Researcher: How does a small helical binder grip a surface that mixes oily and aromatic side chains with charged ones? That is the problem at this site on Modifier of suppressor tRNAs.

The target sequence: MKVIDYMKKYPNAYACACVERSHTTPNYVNHLNHRALATFINAGSWDKVEELISSADYYKPLEGVVLVAADYMDDENEDRWMAYDAYQSGEIV

The starting 92-residue binder: SEREELLERMEERVEEFRRLAEEIGSEEAREVARILRLMLEVAREAPNVEALREHLDEFESIVEEIREILEVSPEEVSDFGVAFLSLGLMPR

Predicted structure:
Amino acid sequence: MKVIDYMKKYPNAYACACVERSHTTPNYVNHLNHRALATFINAGSWDKVEELISSADYYKPLEGVVLVAADYMDDENEDRWMAYDAYQSGEIV
Amino acid sequence: SEREELLERMEERVEEFRRLAEEIGSEEAREVARILRLMLEVAREAPNVEALREHLDEFESIVEEIREILEVSPEEVSDFGVAFLSLGLMPR
Repeated sequence: MKVIDYMKKYPNAYACACVERSHTTPNYVNHLNHRALATFINAGSWDKVEELISSADYYKPLEGVVLVAADYMDDENEDRWMAYDAYQSGEIV
Repeated sequence: SEREELLERMEERVEEFRRLAEEIGSEEAREVARILRLMLEVAREAPNVEALREHLDEFESIVEEIREILEVSPEEVSDFGVAFLSLGLMPR
């Protein structure tokens, strides 16, 4: 199951995107990624969410990036941990 | 109309970043320009002017936050970062 399919299937689960920040990825680019991701999720633009996630490869991102939007989500850390744990266990990709 | 004016404003800003990214040619410049273009595409799908205005406000807020990050984190200054600051929300 892809991360995006998991998020659609469990609409109350807010996944934290764990974009592993390399020393070569500027903080402002990472910030833009997180803000855009939150914007697209809130707008329900799932095709744009998928497109944004796919672009992370050139910043040495983790495959199947789990969404992290702690500053932009209303929900508890529990939902983020649930999505992150599912990704780490290989339940979602 | 107000919708057209808001979209034109956002389109101009996105095109400025596209041209900047093309000029610099760096990977981070292309990613920034790409993400801002995606934000425009989402804004174009806004169901009403209020939603569009919220997208534009979010867009402008993000641009301003990037500027603030660059001003306090000189180690993140790159060719794109310098050009971004120099652009100052004004085209060449």

Modeller: It must cover the target's Tyr28, Leu32 and Phe40 while accommodating its Arg35, Lys48 and Glu51, mainly using binder helices 2 and 3. All structures and outcomes here are model predictions, plausible but untested by experiment. Each trial is compared with the template, the best design so far.

Researcher: Take the binder mutations leucine 38 to asparagine, alanine 51 to threonine and glutamate 76 to threonine.

Modeller: Leu38 rests against target Phe40, Lys48 and Glu51, Ala51 has no steady partner, and Glu76 hydrogen-bonds to target Asn27 and the Tyr28 backbone. Predicted affinity falls. The binder shifts, Thr76 loses those bonds, and binder Arg37 loses its salt bridge to target Glu51. Polar asparagine may also suit Phe40 poorly.

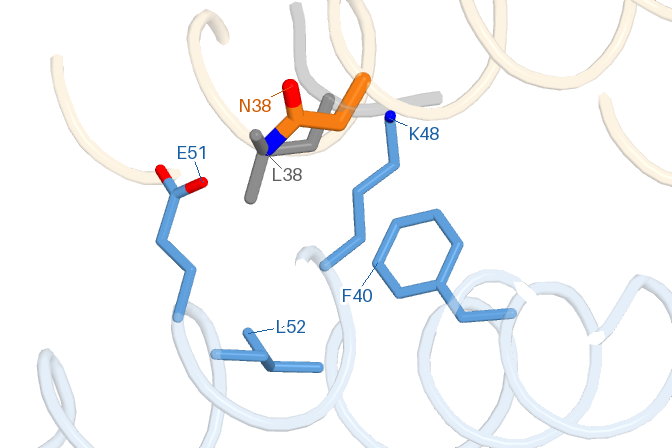
Leucine 38 to asparagine near target Phe40, Lys48 and Glu51, with the old side chain gray, the new orange and target residues blue. Only one of the repeated predictions is pictured each time, with dashes for its possible hydrogen bonds; the text follows the consensus of the predictions, so the two can differ.

Researcher: What about glutamate 27 to glutamine with glutamate 76 to aspartate?

Modeller: Glu27 has no regular contact, while Glu76 holds the target's Pro26–Tyr28 stretch. Predicted affinity is about unchanged. Gln27 reaches target Asp57 and Tyr58, but the shorter Asp76 keeps only Asn27, so gain and loss may cancel.

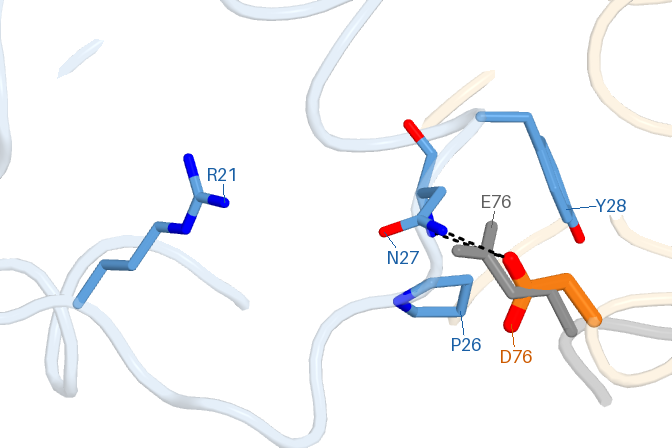
Glutamate 76 to aspartate beside target Pro26, Asn27 and Tyr28.

Researcher: And leucine 87 to tyrosine?

Modeller: Leu87, in helix 4, makes no lasting target contact. Predicted affinity holds level, probably because tyrosine makes none either.

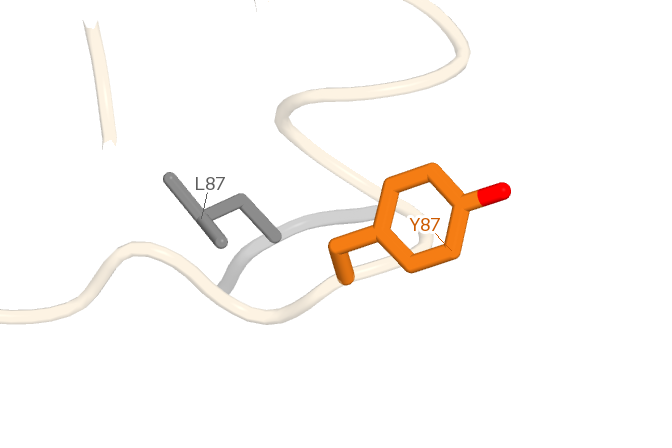
Leucine 87 to tyrosine, with no target residue close enough to draw.

Researcher: Glutamate 28 to aspartate, with isoleucine 35 to leucine?

Modeller: Glu28 grazes target Tyr28 and Val29, and Ile35 sits against target Leu32, Asn33 and Leu52. The pair is predicted to weaken binding. Asp28 meets target Pro26 and Val29, and Leu35 keeps the same partners, so the contacts leave the drop unexplained.

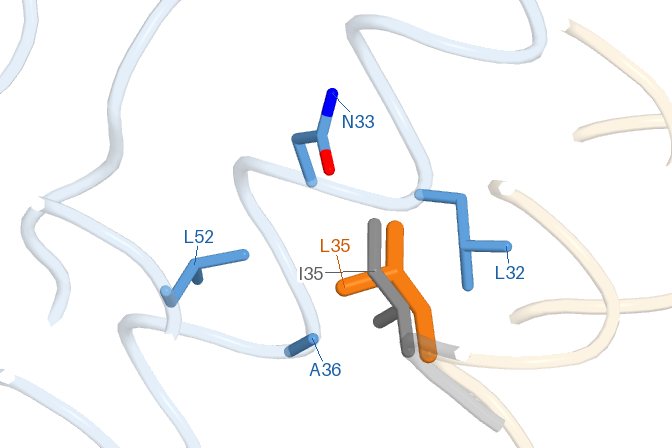
Isoleucine 35 to leucine among target Leu32, Asn33, Ala36 and Leu52.

Researcher: Suppose we change leucine 38 to valine and isoleucine 62 to threonine.

Modeller: Leu38 covers target Phe40, and Ile62 lies on target Leu32 and Arg35. Predicted affinity falls sharply, and no reliable bound arrangement emerges. Trimming nonpolar surface on both helices at once may leave too little to hold them in place.

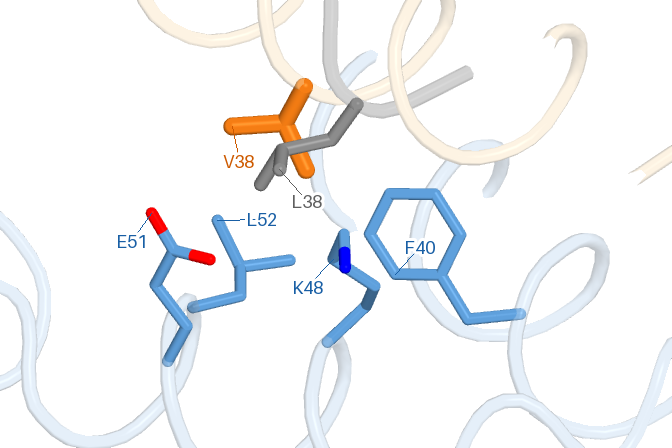
Leucine 38 to valine near target Phe40, Lys48, Glu51 and Leu52.

Researcher: How about glutamate 27 to proline, glutamate 31 to arginine and glutamate 71 to glycine?

Modeller: Of these, only Glu31 steadily engages the target, at Tyr58. Predicted affinity hardly moves. Arg31 forms a salt bridge with target Asp57 and hydrogen bonds to Asn33 and Ser55, and Pro27 touches target Tyr58. Binder Glu41 loses its bridge to target Lys48, however, which may offset those gains.

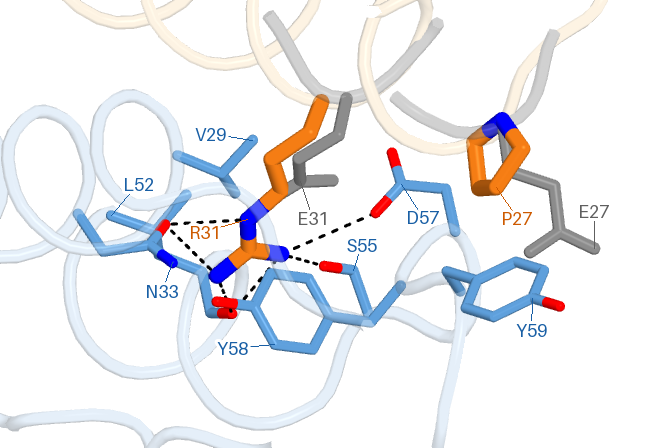
Glutamate 31 to arginine and glutamate 27 to proline near target Asn33, Ser55, Asp57 and Tyr58.

Researcher: What follows from glutamate 27 to aspartate, glutamate 28 to asparagine and methionine 39 to phenylalanine?

Modeller: Glu27 lacks a partner, Glu28 only brushes the target, and Met39 lies against target Ala36 and Phe40. Predicted affinity rises, and all three mutations enter the template. Phe39 adds target Thr39 to its contacts, and Asn28 meets target Pro26 and Val29. A rigid ring plausibly covers the Phe40 patch better than flexible methionine, though its share of the gain is not isolated.

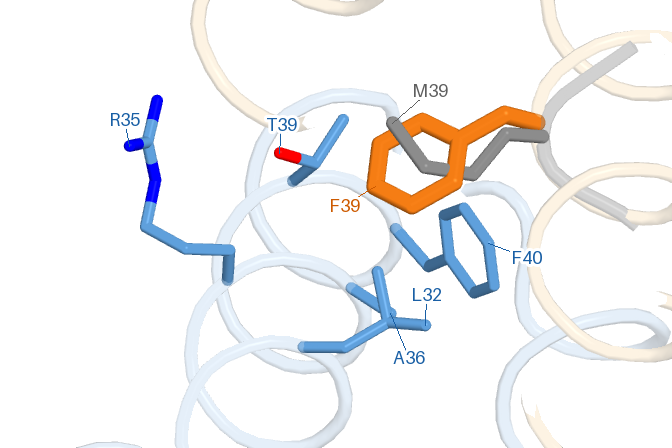
Methionine 39 to phenylalanine beside target Ala36, Thr39 and Phe40.

Researcher: Now leucine 38 to glutamate, isoleucine 62 to valine and leucine 70 to phenylalanine?

Modeller: In this template Leu38 touches target Phe40, Glu51 and Leu52, Ile62 touches target Arg35, and Leu70 touches target Tyr28. The combination is predicted to weaken binding greatly, leaving the binder's placement uncertain. Burying a negative charge beside Glu51 could be costly, but the other mutations may contribute.

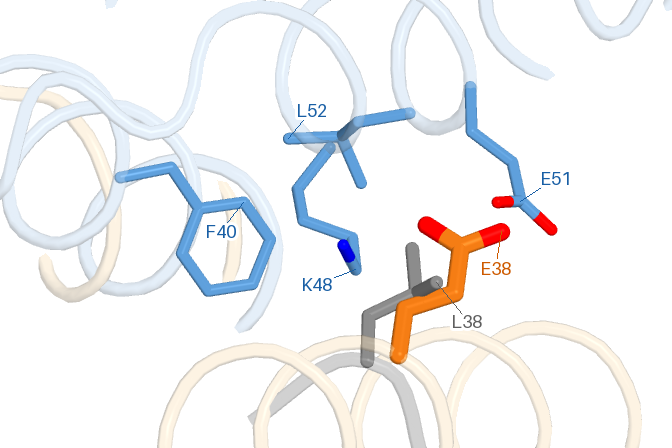
Leucine 38 to glutamate, overlaid on the earlier pose, near target Phe40, Lys48, Glu51 and Leu52.

Researcher: And glutamate 31 to glutamine with histidine 55 to valine?

Modeller: Glu31 now just skims target Val29, Asn33 and Tyr58, and His55 has no steady contact. These mutations are predicted to strengthen binding, so both are carried forward. The binder shifts, Gln31 rests on target Val29 and hydrogen-bonds to Asn33, and binder Ser61 bonds to target Arg35. A neutral amide may be easier to bury than a carboxylate, although Val55 could help indirectly.

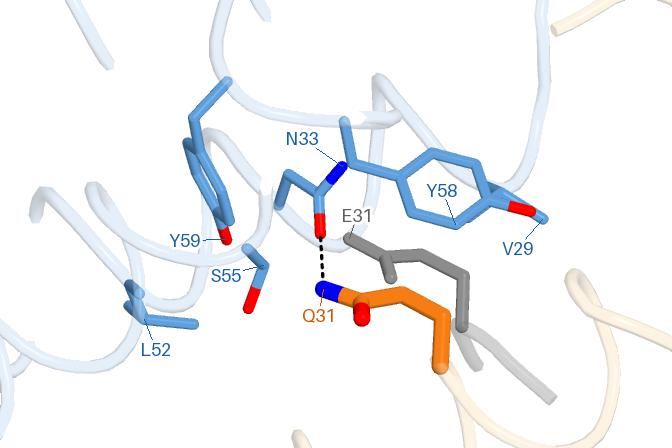
Glutamate 31 to glutamine near target Val29, Asn33 and Tyr58.

Researcher: What does arginine 34 to isoleucine do?

Modeller: Arg34 by now makes only glancing contact with target Ser55. Predicted affinity rises substantially, and Ile34 joins the template. It has no steady target contact itself, but binder Glu41 gains a salt bridge to target Lys48, Val55 meets target Thr39, and Glu65 meets target Tyr28. Removing a long, underused charged side chain may let the helices settle better.

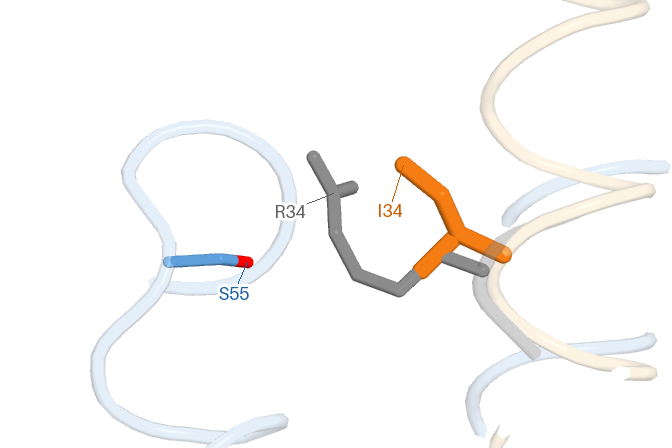
Arginine 34 to isoleucine near target Ser55.

Researcher: Leucine 38 to isoleucine?

Modeller: Leu38 nestles among target Phe40, Lys48, Glu51 and Leu52. Predicted affinity stays about the same. Isoleucine keeps those partners, suggesting that size and nonpolar character matter more here than branching.

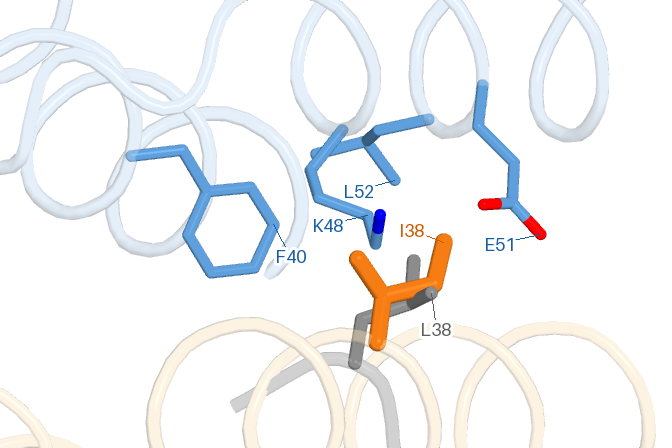
Leucine 38 to isoleucine among target Phe40, Lys48, Glu51 and Leu52.

Researcher: And arginine 37 to methionine?

Modeller: Arg37 forms a salt bridge with target Glu51. Predicted affinity falls steeply. Met37 finds no partner, and binder Leu38 loses touch with target Lys48. The positive charge probably matters because it compensates Glu51, which also has binder Glu41 close by.

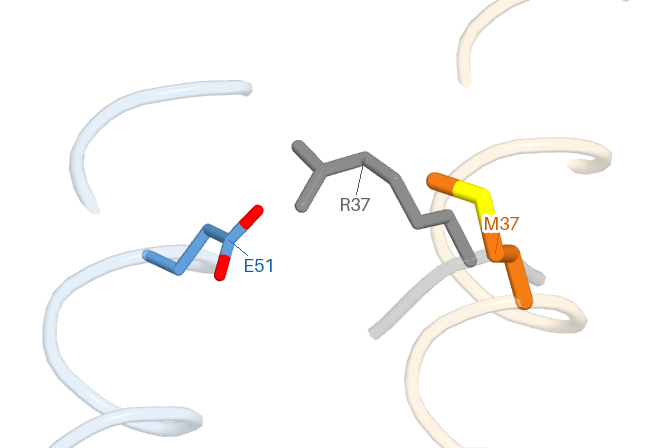
Arginine 37 to methionine beside target Glu51.

Researcher: How do phenylalanine 84 to isoleucine and leucine 87 to tyrosine fare?

Modeller: Neither original residue holds on to the target. Predicted affinity is essentially unchanged. Ile84 reaches target Tyr28, but that peripheral contact seems to add little.

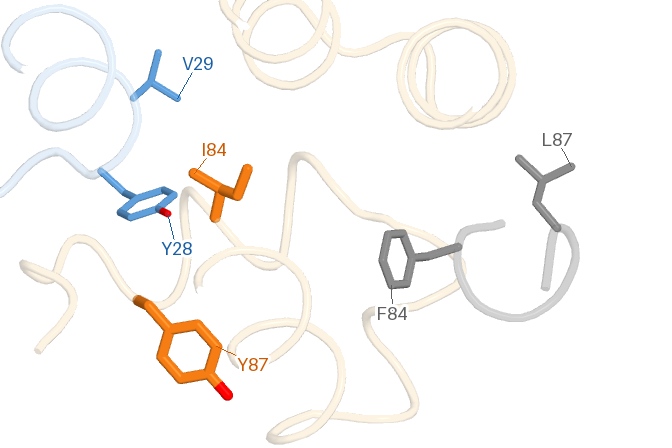
Phenylalanine 84 to isoleucine and leucine 87 to tyrosine near target Tyr28 and Val29, with the old binder overlaid on the new pose.

Researcher: Consider leucine 38 to tryptophan, valine 42 to tyrosine and isoleucine 62 to tryptophan.

Modeller: Leu38 and Val42 share target Phe40 and Lys48, while Ile62 covers target Leu32 and Arg35. The set is predicted to weaken binding severely, with no dependable docking. Three bulky rings probably overcrowd the interface.

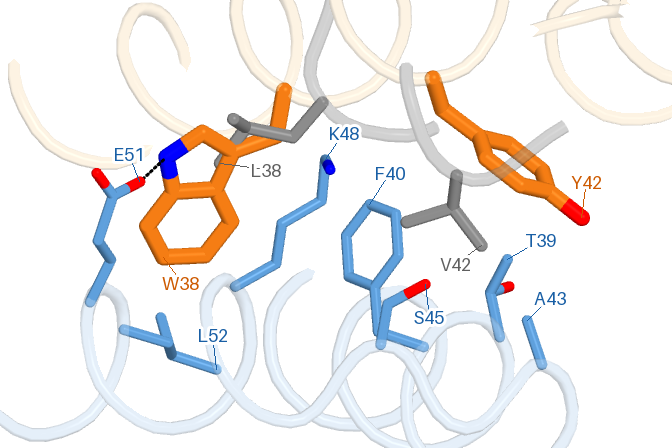
Leucine 38 to tryptophan and valine 42 to tyrosine around target Phe40, Ser45, Lys48 and Glu51.

Researcher: What about proline 47 to lysine with leucine 87 to tyrosine?

Modeller: Neither Pro47, in a loop, nor Leu87 has a regular target partner. There is no clear change in predicted affinity. Tyr87 brushes target Asn27 and Tyr28, while binder Glu65 and Ile66 stop resting on Tyr28, apparently at little net cost.

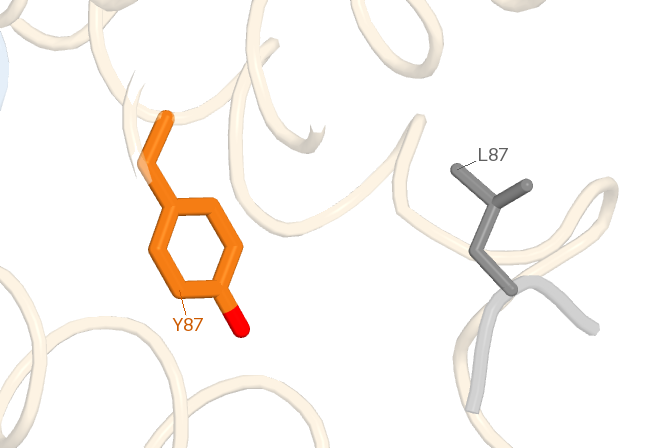
Leucine 87 to tyrosine, with the old binder overlaid on the new pose and no target residue close enough to draw.

Researcher: And leucine 38 to tryptophan, valine 42 to proline and glutamate 58 to tyrosine?

Modeller: Leu38 and Val42 flank target Phe40, and Glu58 pairs with target Arg35. Predicted affinity falls a long way, and the complex has no trustworthy geometry. Crowding by tryptophan, helix distortion by proline and a lost salt bridge could each contribute.

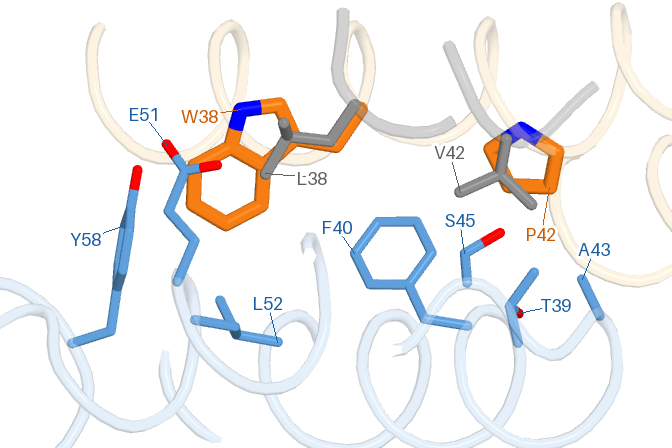
Leucine 38 to tryptophan and valine 42 to proline near target Phe40, Ser45, Glu51 and Leu52.

Researcher: Which design is best overall?

Modeller: The template carrying Asp27, Asn28, Gln31, Ile34, Phe39 and Val55. Its interface is confidently modelled, and its predicted affinity is far above the start.

Its sequence: SEREELLERMEERVEEFRRLAEEIGSDNARQVAIILRLFLEVAREAPNVEALREVLDEFESIVEEIREILEVSPEEVSDFGVAFLSLGLMPR

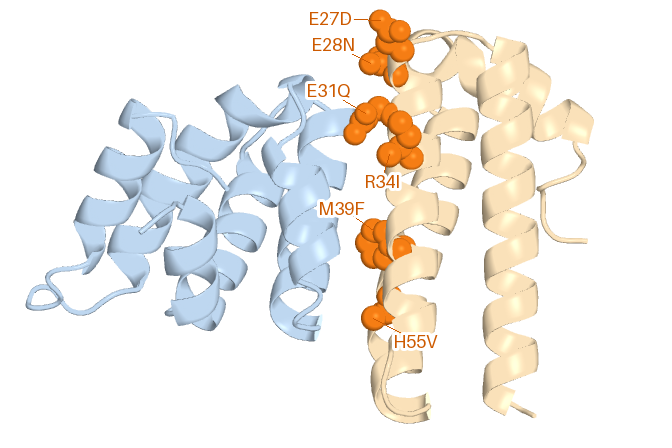
The final complex, with the target pale blue, the binder pale orange and side chains that differ from the start as orange spheres.

Researcher: So what does this target want from a binder?

Modeller: The predictions favor a nonpolar core with matched charges around it. Binder Phe39, Val42 and leucine or isoleucine at 38 cover target Phe40. Binder Val32, Ile35 and Ile62 cover target Leu32, and Ile66 and Ile69 rest on target Tyr28. Around them, binder Arg37 pairs with target Glu51, Glu41 and Glu45 with target Lys48, and Glu58 and Glu65 with target Arg35. Isoleucine is preferred to arginine at binder position 34, and neutral amides at 28 and 31 accompany gains.

The predictions argue against removing the charge at binder position 37. They also disfavor small, polar or bulky replacements at 38 and 62, though those only appear alongside other mutations. Extra contacts at the rim do not by themselves promise higher predicted affinity.